Interviewer: How does a nanobody grip helices where greasy side chains lie among acids and arginines? That is the problem posed by this site on a HEAT repeat domain-containing protein.

The target is: MAREVEGVPRAVKDLVRALFGDDVDVRKRAADVARRITEAEPAPLERYADELAGLLAELPVEESRTRWHLGLVVPRVATTREQRLRAARLMMTLADDPSNVVRCSAVEGMGLLALVEPSLRDAAEEMVERFLREGTLANKNRARHVGQMLRKRDRGSEGAK

The starting binder is: QVQLQESGGGLVQPGGSLRLSCAASGFLLFLYSMSWVRQAPEKGLEWVSTINQDGDTTYYKDSVKGRFTVSRDNAKNTLYLQMNSLKPEDAAQYYCARVRSRLRGMDISYLSLRGQGTQVTVSS

Structure prediction before any mutation:
Amino acid sequence: MAREVEGVPRAVKDLVRALFGDDVDVRKRAADVARRITEAEPAPLERYADELAGLLAELPVEESRTRWHLGLVVPRVATTREQRLRAARLMMTLADDPSNVVRCSAVEGMGLLALVEPSLRDAAEEMVERFLREGTLANKNRARHVGQMLRKRDRGSEGAK
Amino acid sequence: QVQLQESGGGLVQPGGSLRLSCAASGFLLFLYSMSWVRQAPEKGLEWVSTINQDGDTTYYKDSVKGRFTVSRDNAKNTLYLQMNSLKPEDAAQYYCARVRSRLRGMDISYLSLRGQGTQVTVSS
């Protein structure tokens, strides 16, 4: 336990400390950084998958920007089936959030999970269809991109980089 | 293949009991609120009961409260409806249904998937 923490880069440890601190604005900025890091490479944050999912689950609805960012981070760092299924439950909750940007994370996060967890594909497709029909313009645009991503996987392409 | 399969219907006398089951395949039941709906001959689809994802919050149509109990076993991917004190007006084809929105299972317009149904007949 302690040796795993010692193997983590100092910048990642500082980022995680900021995420769990009491300052709402610092947490928001740390979540944005985490989102950008995990977009490029989720591995540095994968060891915190359970803690990050717990944070997202506990954050007040008013922290919409932080929830938007973590709504993408949590799916990206989920490496076990149990973690991916927990993340999917969180995406289902975020899909009904009053914040437009949080709902965008919900559909994208569910799509990302469905790429690696086939049992989630139907839930992802249903959310895409719902957002195309009933969503804001931003929700519709995000759902369209997610739908395209899922169809690309169907054609058997490994290709996406 | 994404499916819901109902079973457990049959013929009972008034006051009798039946337990309906709904087996989900091809998707994970624990992601969804689920509903039971029913349709009597020549009538529209009628909402009966809804249960949230964890099974700790349940809702019932007024006419079945106290007689029907909805439950779920997420590990078995299965939904149940225990029906006691059955009346002739309960006779119908019963369907389990997946709810598109977690908060709107009582509105049949938000159901995204429905099984083929199981017939409940109450002889008077």

Designer: It has to cover nonpolar surface while leaving charged groups with partners or water. All structures and mutation effects here are inferred from computed predictions, not measured. Numbering runs sequentially along each chain, without an antibody scheme.

Interviewer: In the binder's CDR1 loop, Tyr32 rests on target Met92 and Ala123, while Ser33 has no stable contact. True or false: Y32W+S33W would outperform the starting binder.

Designer: True, by prediction, and both mutations carry forward. Trp32 keeps those contacts and adds target Glu126, while Trp33 finds no steady partner. The larger ring at 32 may cover more surface, but the two effects cannot be separated.

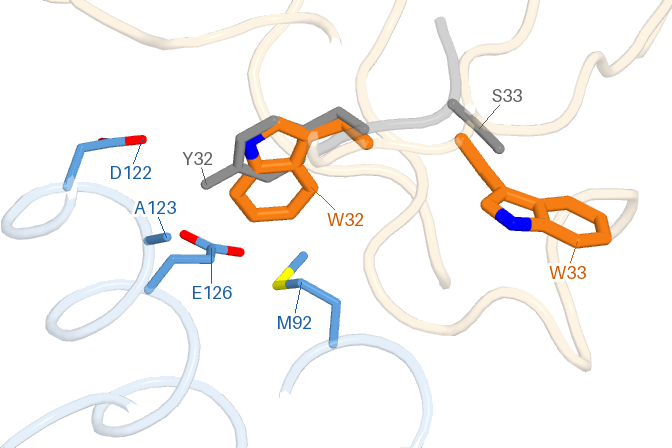
Y32W+S33W near target Met92, Asp122, Ala123 and Glu126, with old side chains gray, new ones orange and target residues blue. Here and below, any dashes link polar atoms that lie close in one sampled model; a bond that most other predictions lack is treated as absent in the text.

Interviewer: Binder Asp54, in CDR2, forms a salt bridge with target Arg89. Is D54T harmful or helpful?

Designer: Harmful to predicted binding. The mutant has no reliable placement, plausibly because neutral threonine cannot replace the charge pair.

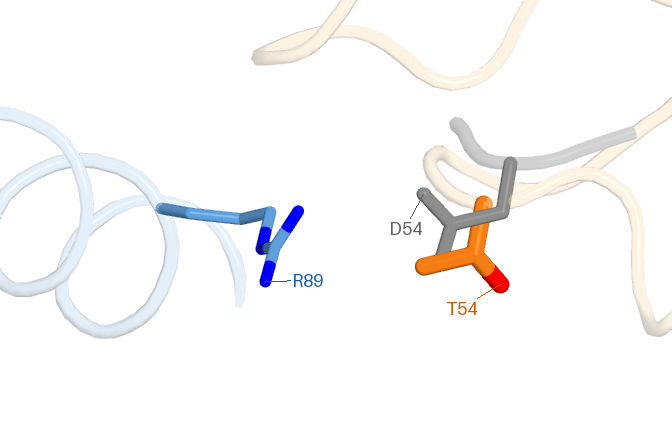
D54T beside target Arg89.

Interviewer: Binder Trp32 touches target Met92, Ala123 and Glu126, and Arg102 in CDR3 hydrogen-bonds to target Thr93 and Asp96. Does W32Y+R102G outperform the best design so far?

Designer: No, they are predicted to perform alike, so neither mutation stays. Tyr32 loses Ala123 and Gly102 only grazes the target. New contacts, from binder Gln53 to target Arg89 and binder Ser101 to Glu126, may compensate.

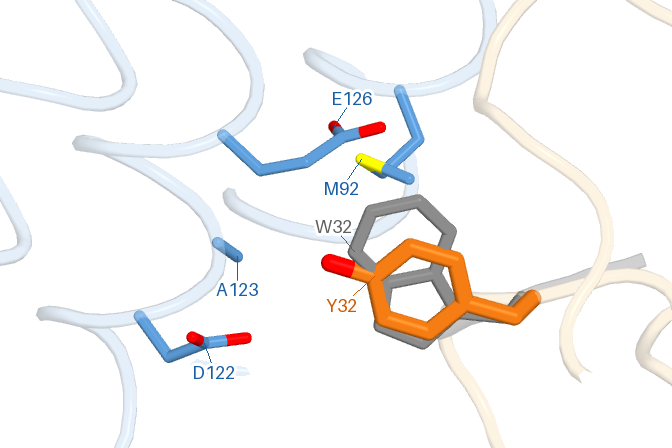
W32Y among target Met92, Asp122, Ala123 and Glu126.

Interviewer: Binder Leu31 nestles against target Ala88, Arg89 and Met92. Can I order L31H without worrying about losing binding?

Designer: No, predicted binding drops sharply, and no dependable pose emerges. A polar ring probably suits this largely nonpolar patch poorly.

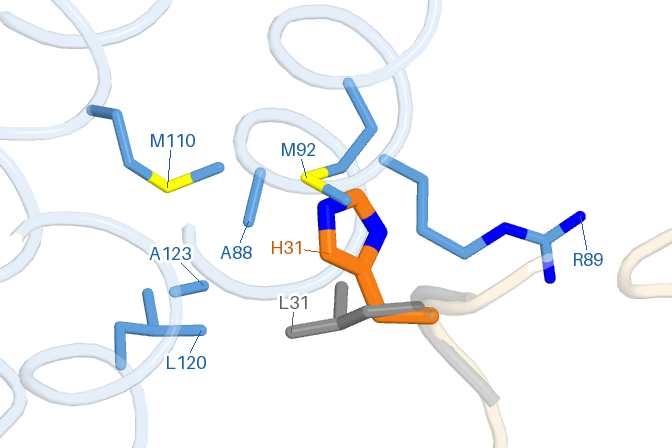
L31H laid onto the earlier design's pose, near target Ala88, Arg89, Met92 and Leu120.

Interviewer: Binder Ser101 hydrogen-bonds to target Asp96, and Trp32 covers the patch around target Met92. Would W32Y+S101T be worth keeping?

Designer: No, modelled binding declines. Tyr32 hydrogen-bonds to target Glu126 but leaves Ala123, Thr101 merely brushes Asp96, and binder Arg100 loses its backbone hydrogen bond to target Arg130. Either mutation could be responsible.

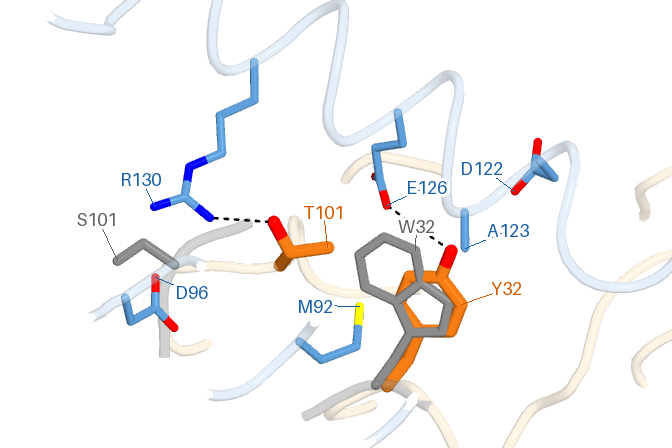
W32Y+S101T with target Met92, Asp96, Ala123, Glu126 and Arg130.

Interviewer: Binder Arg100 pairs with target Glu126 and lies along Arg130, though near the target's like-charged Arg133. Does R100Y sacrifice binding strength?

Designer: Yes, a great deal of predicted strength. The mutant cannot be placed confidently, which suggests that the salt bridge matters more than the nearby repulsion.

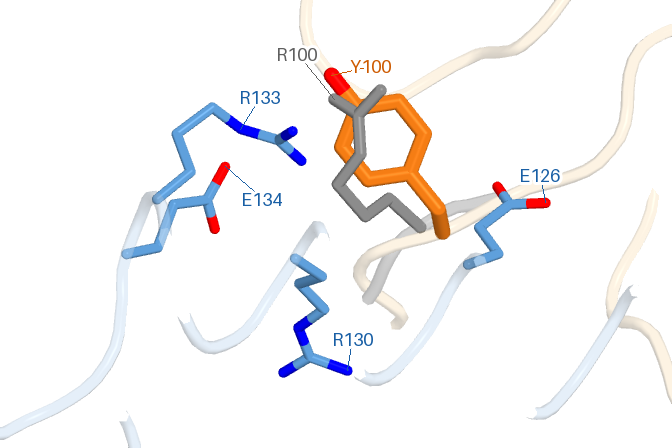
R100Y near target Glu126, Arg130, Arg133 and Glu134.

Interviewer: True or false: R100I, replacing that same salt-bridging arginine, would outperform the best design so far.

Designer: False, it is expected to underperform. Ile100 touches target Glu126 and keeps the backbone bond to Arg130, while binder Leu31 trades target Met92 for Leu120. Packing apparently cannot substitute for the charge.

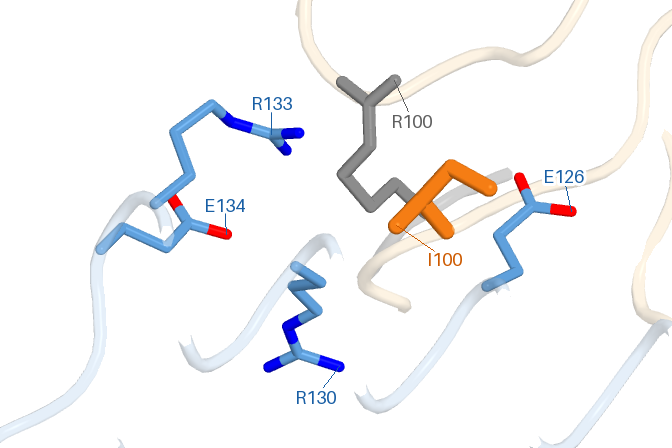
R100I near target Glu126, Arg130, Arg133 and Glu134.

Interviewer: Binder Trp32 and Arg100 both contact target Glu126. Is W32Y+R100N harmful or helpful?

Designer: Harmful, the prediction says, with no trustworthy pose to inspect. Losing the positive charge again fits, although the tyrosine may contribute.

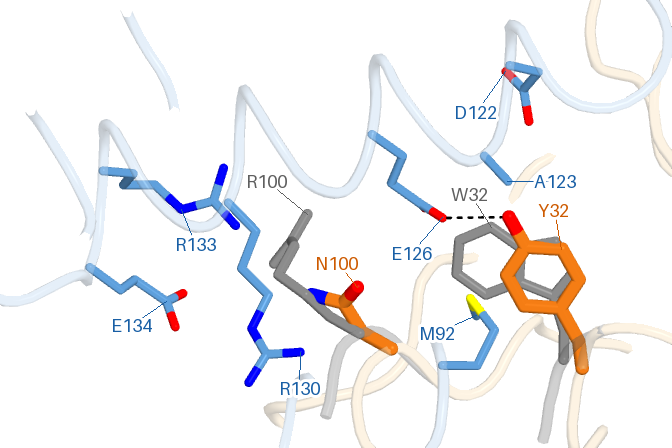
W32Y+R100N with target Met92, Ala123, Glu126, Arg130 and Glu134.

Interviewer: Phe30 in the binder's CDR1 leans on target Leu85 and Arg89. Does F30L outperform the best design so far?

Designer: Yes, it is predicted to bind better, and it stays. Leu30 gives up Leu85 but still meets Arg89, adding a backbone hydrogen bond to it. Binder Leu31 shifts from target Met92 to Leu120. The smaller side chain may let the loop settle more comfortably.

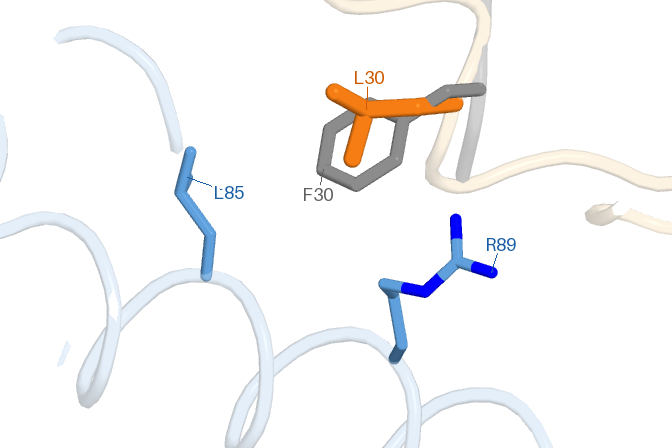
F30L beside target Leu85 and Arg89.

Interviewer: Binder Arg102 lies against target Thr93 and Asp96, hydrogen-bonding to both. Can I order R102I without risking binding?

Designer: Yes, binding is expected to improve, so it carries forward. Ile102 loses the bond to Thr93 but retains the packing and the backbone bond to Asp96. A compact hydrophobic group may do that job with less flexibility to lose.

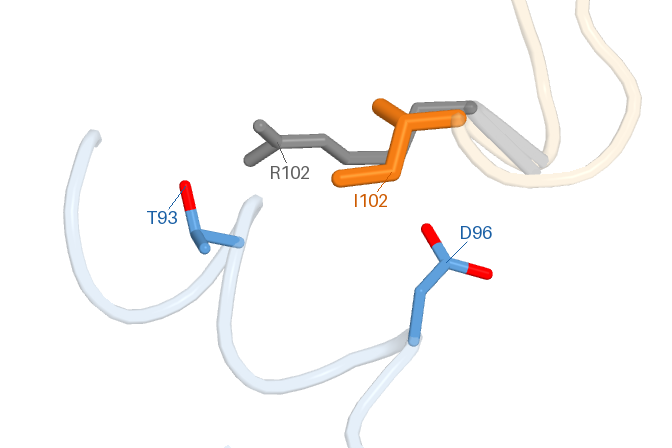
R102I beside target Thr93 and Asp96.

Interviewer: Binder Leu28, in CDR1, touches target Ser119. If L28M were adopted, would it be worth keeping?

Designer: No, computed binding declines. Met28 reaches target Leu85 and Leu120 as well as Ser119, so the contacts do not explain the loss.

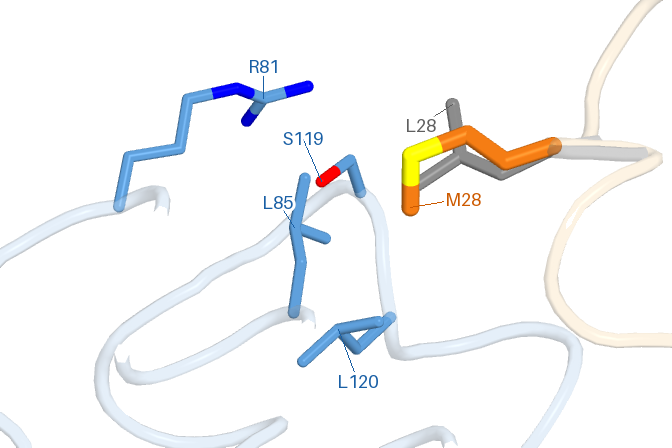
L28M among target Arg81, Leu85, Ser119 and Leu120.

Interviewer: Binder Leu103 rests on target Asp96, and Trp32 still spans target Met92, Ala123 and Glu126. Does W32Y+L103R sacrifice strength?

Designer: Yes, predicted strength falls. Tyr32 loses Ala123, though it and binder Ser112 hydrogen-bond to Glu126, and Arg103 bonds to the backbone of Asp96. The added bonds may not repay the lost packing, but neither mutation is isolated.

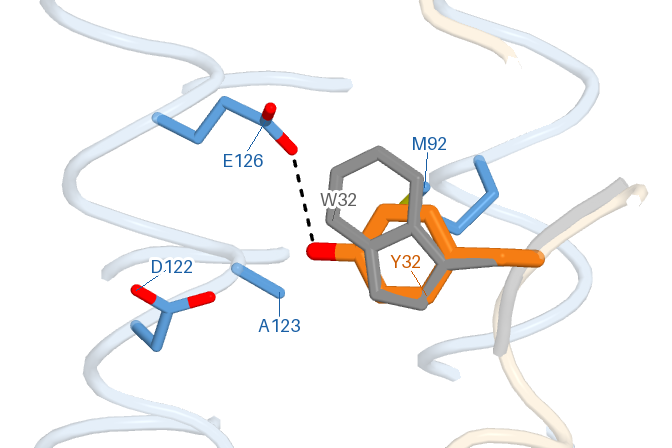
W32Y near target Met92, Asp122, Ala123 and Glu126.

Interviewer: Binder Phe27 and Tyr110 only skim target Asp122 and Glu134, respectively. True or false: F27P+Y110N would outperform the best design so far.

Designer: False, it is predicted to underperform. Pro27 grazes target Arg81, Asn110 has no lasting contact, and binder Arg100, by now paired with target Glu134, switches back to Glu126. A change in loop shape could be the cause, but the contacts leave it unclear.

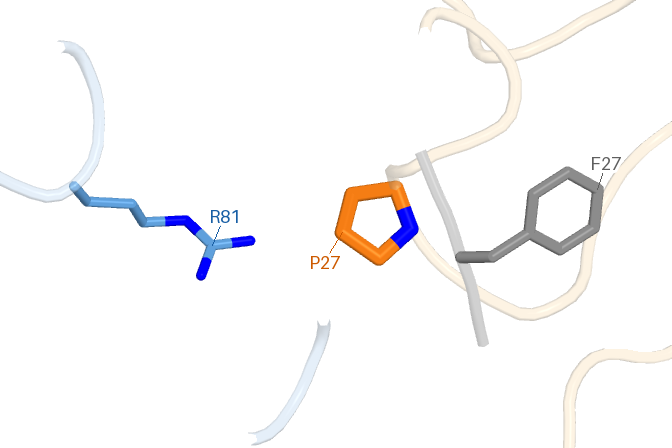
F27P near target Arg81, with the old binder laid onto the new pose.

Interviewer: Binder Trp32 sits on the patch around target Met92, while Trp33 has no steady partner. Is W32Y+W33Y harmful or helpful?

Designer: Apparently harmful to modelled binding. Tyr32 again bonds to target Glu126 and loses Ala123, while Tyr33 makes no stable contact. That points toward position 32 without ruling out an indirect role for 33.

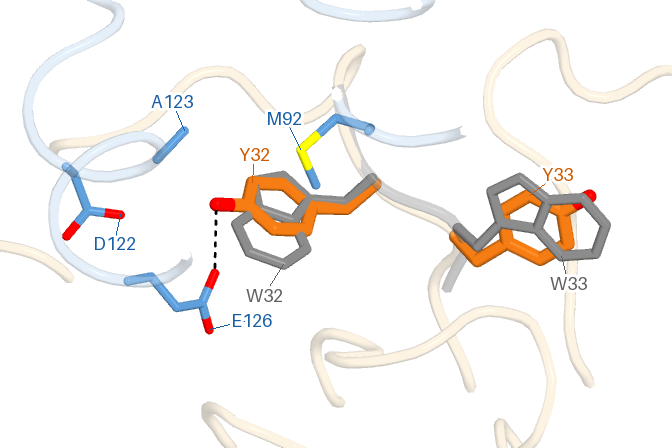
W32Y+W33Y near target Met92, Asp122, Ala123 and Glu126.

Interviewer: Binder Leu28 contacts target Ser119, and Gly105 in CDR3 has no regular contact. Does L28H+G105P outperform the best design so far?

Designer: Yes, predicted binding improves, and both stay. His28 hydrogen-bonds to target Arg81 and Ser119 and lies against Leu85. Pro105 has no steady contact but might stiffen its loop, so the credit could belong to either.

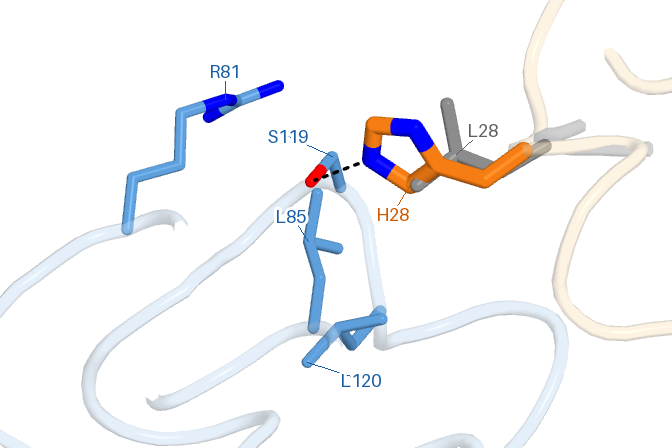
L28H among target Arg81, Leu85, Ser119 and Leu120.

Interviewer: Binder Asp54 still pairs with target Arg89. Can I order D54I without worrying about binding?

Designer: No, expect a large drop. Ile54 hardly reaches Arg89, and although binder Gln53 gains contact there, binder Leu30 loses its hold on that arginine. Binder Leu31 also leaves target Leu120. The salt bridge may help organize this whole corner.

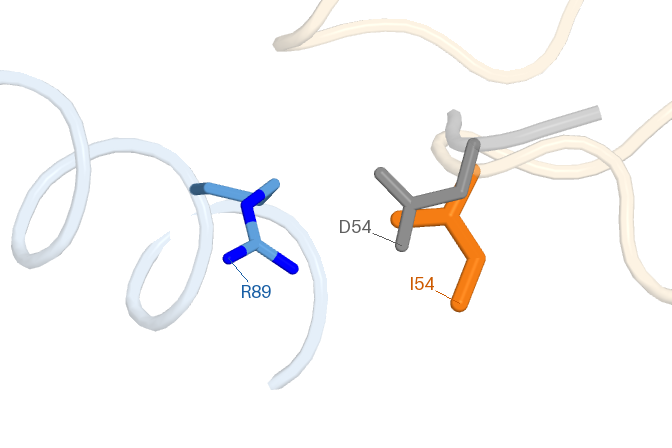
D54I beside target Arg89.

Interviewer: Which design is best overall?

Designer: The one carrying L28H+F30L+Y32W+S33W+R102I+G105P. It is predicted to bind far better than the start, with a confidently modelled interface.

Its sequence is: QVQLQESGGGLVQPGGSLRLSCAASGFHLLLWWMSWVRQAPEKGLEWVSTINQDGDTTYYKDSVKGRFTVSRDNAKNTLYLQMNSLKPEDAAQYYCARVRSILRPMDISYLSLRGQGTQVTVSS

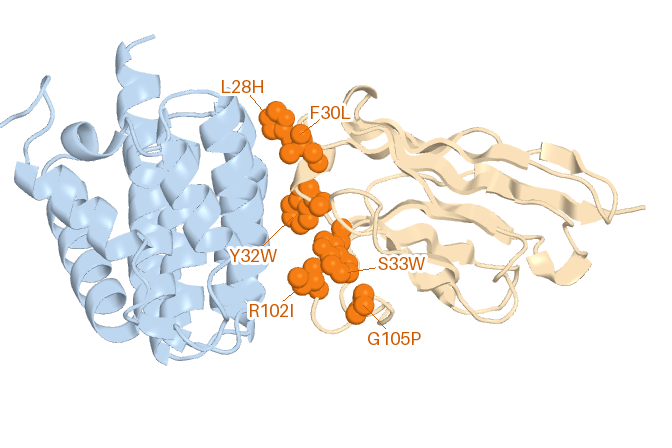
The final complex, with the target pale blue, the binder pale orange and side chains that differ from the start as orange spheres.

Interviewer: What does this target want from a binder?

Designer: The predictions favor nonpolar packing flanked by matched charges. Binder Leu31 fills the patch at target Ala88, Arg89 and Leu120, and binder Trp32 spans target Met92, Ala123 and Glu126. Tryptophan looks preferable to tyrosine there, although that swap never appears alone and one such mutant ties.

For charges, they favor binder Asp54 facing target Arg89, and binder Arg100 within reach of target Glu126 or Glu134. Binder Arg98 and Arg114 also pair with Glu126, but neither is varied.

Elsewhere on the binder, they prefer leucine to phenylalanine at 30 and isoleucine to arginine at 102, with Ser101 and Leu103 retained against target Asp96. A hydrogen-bonding histidine at 28 is favored together with proline at 105. They argue against histidine at 31, methionine at 28 and removing the charge at 54 or 100.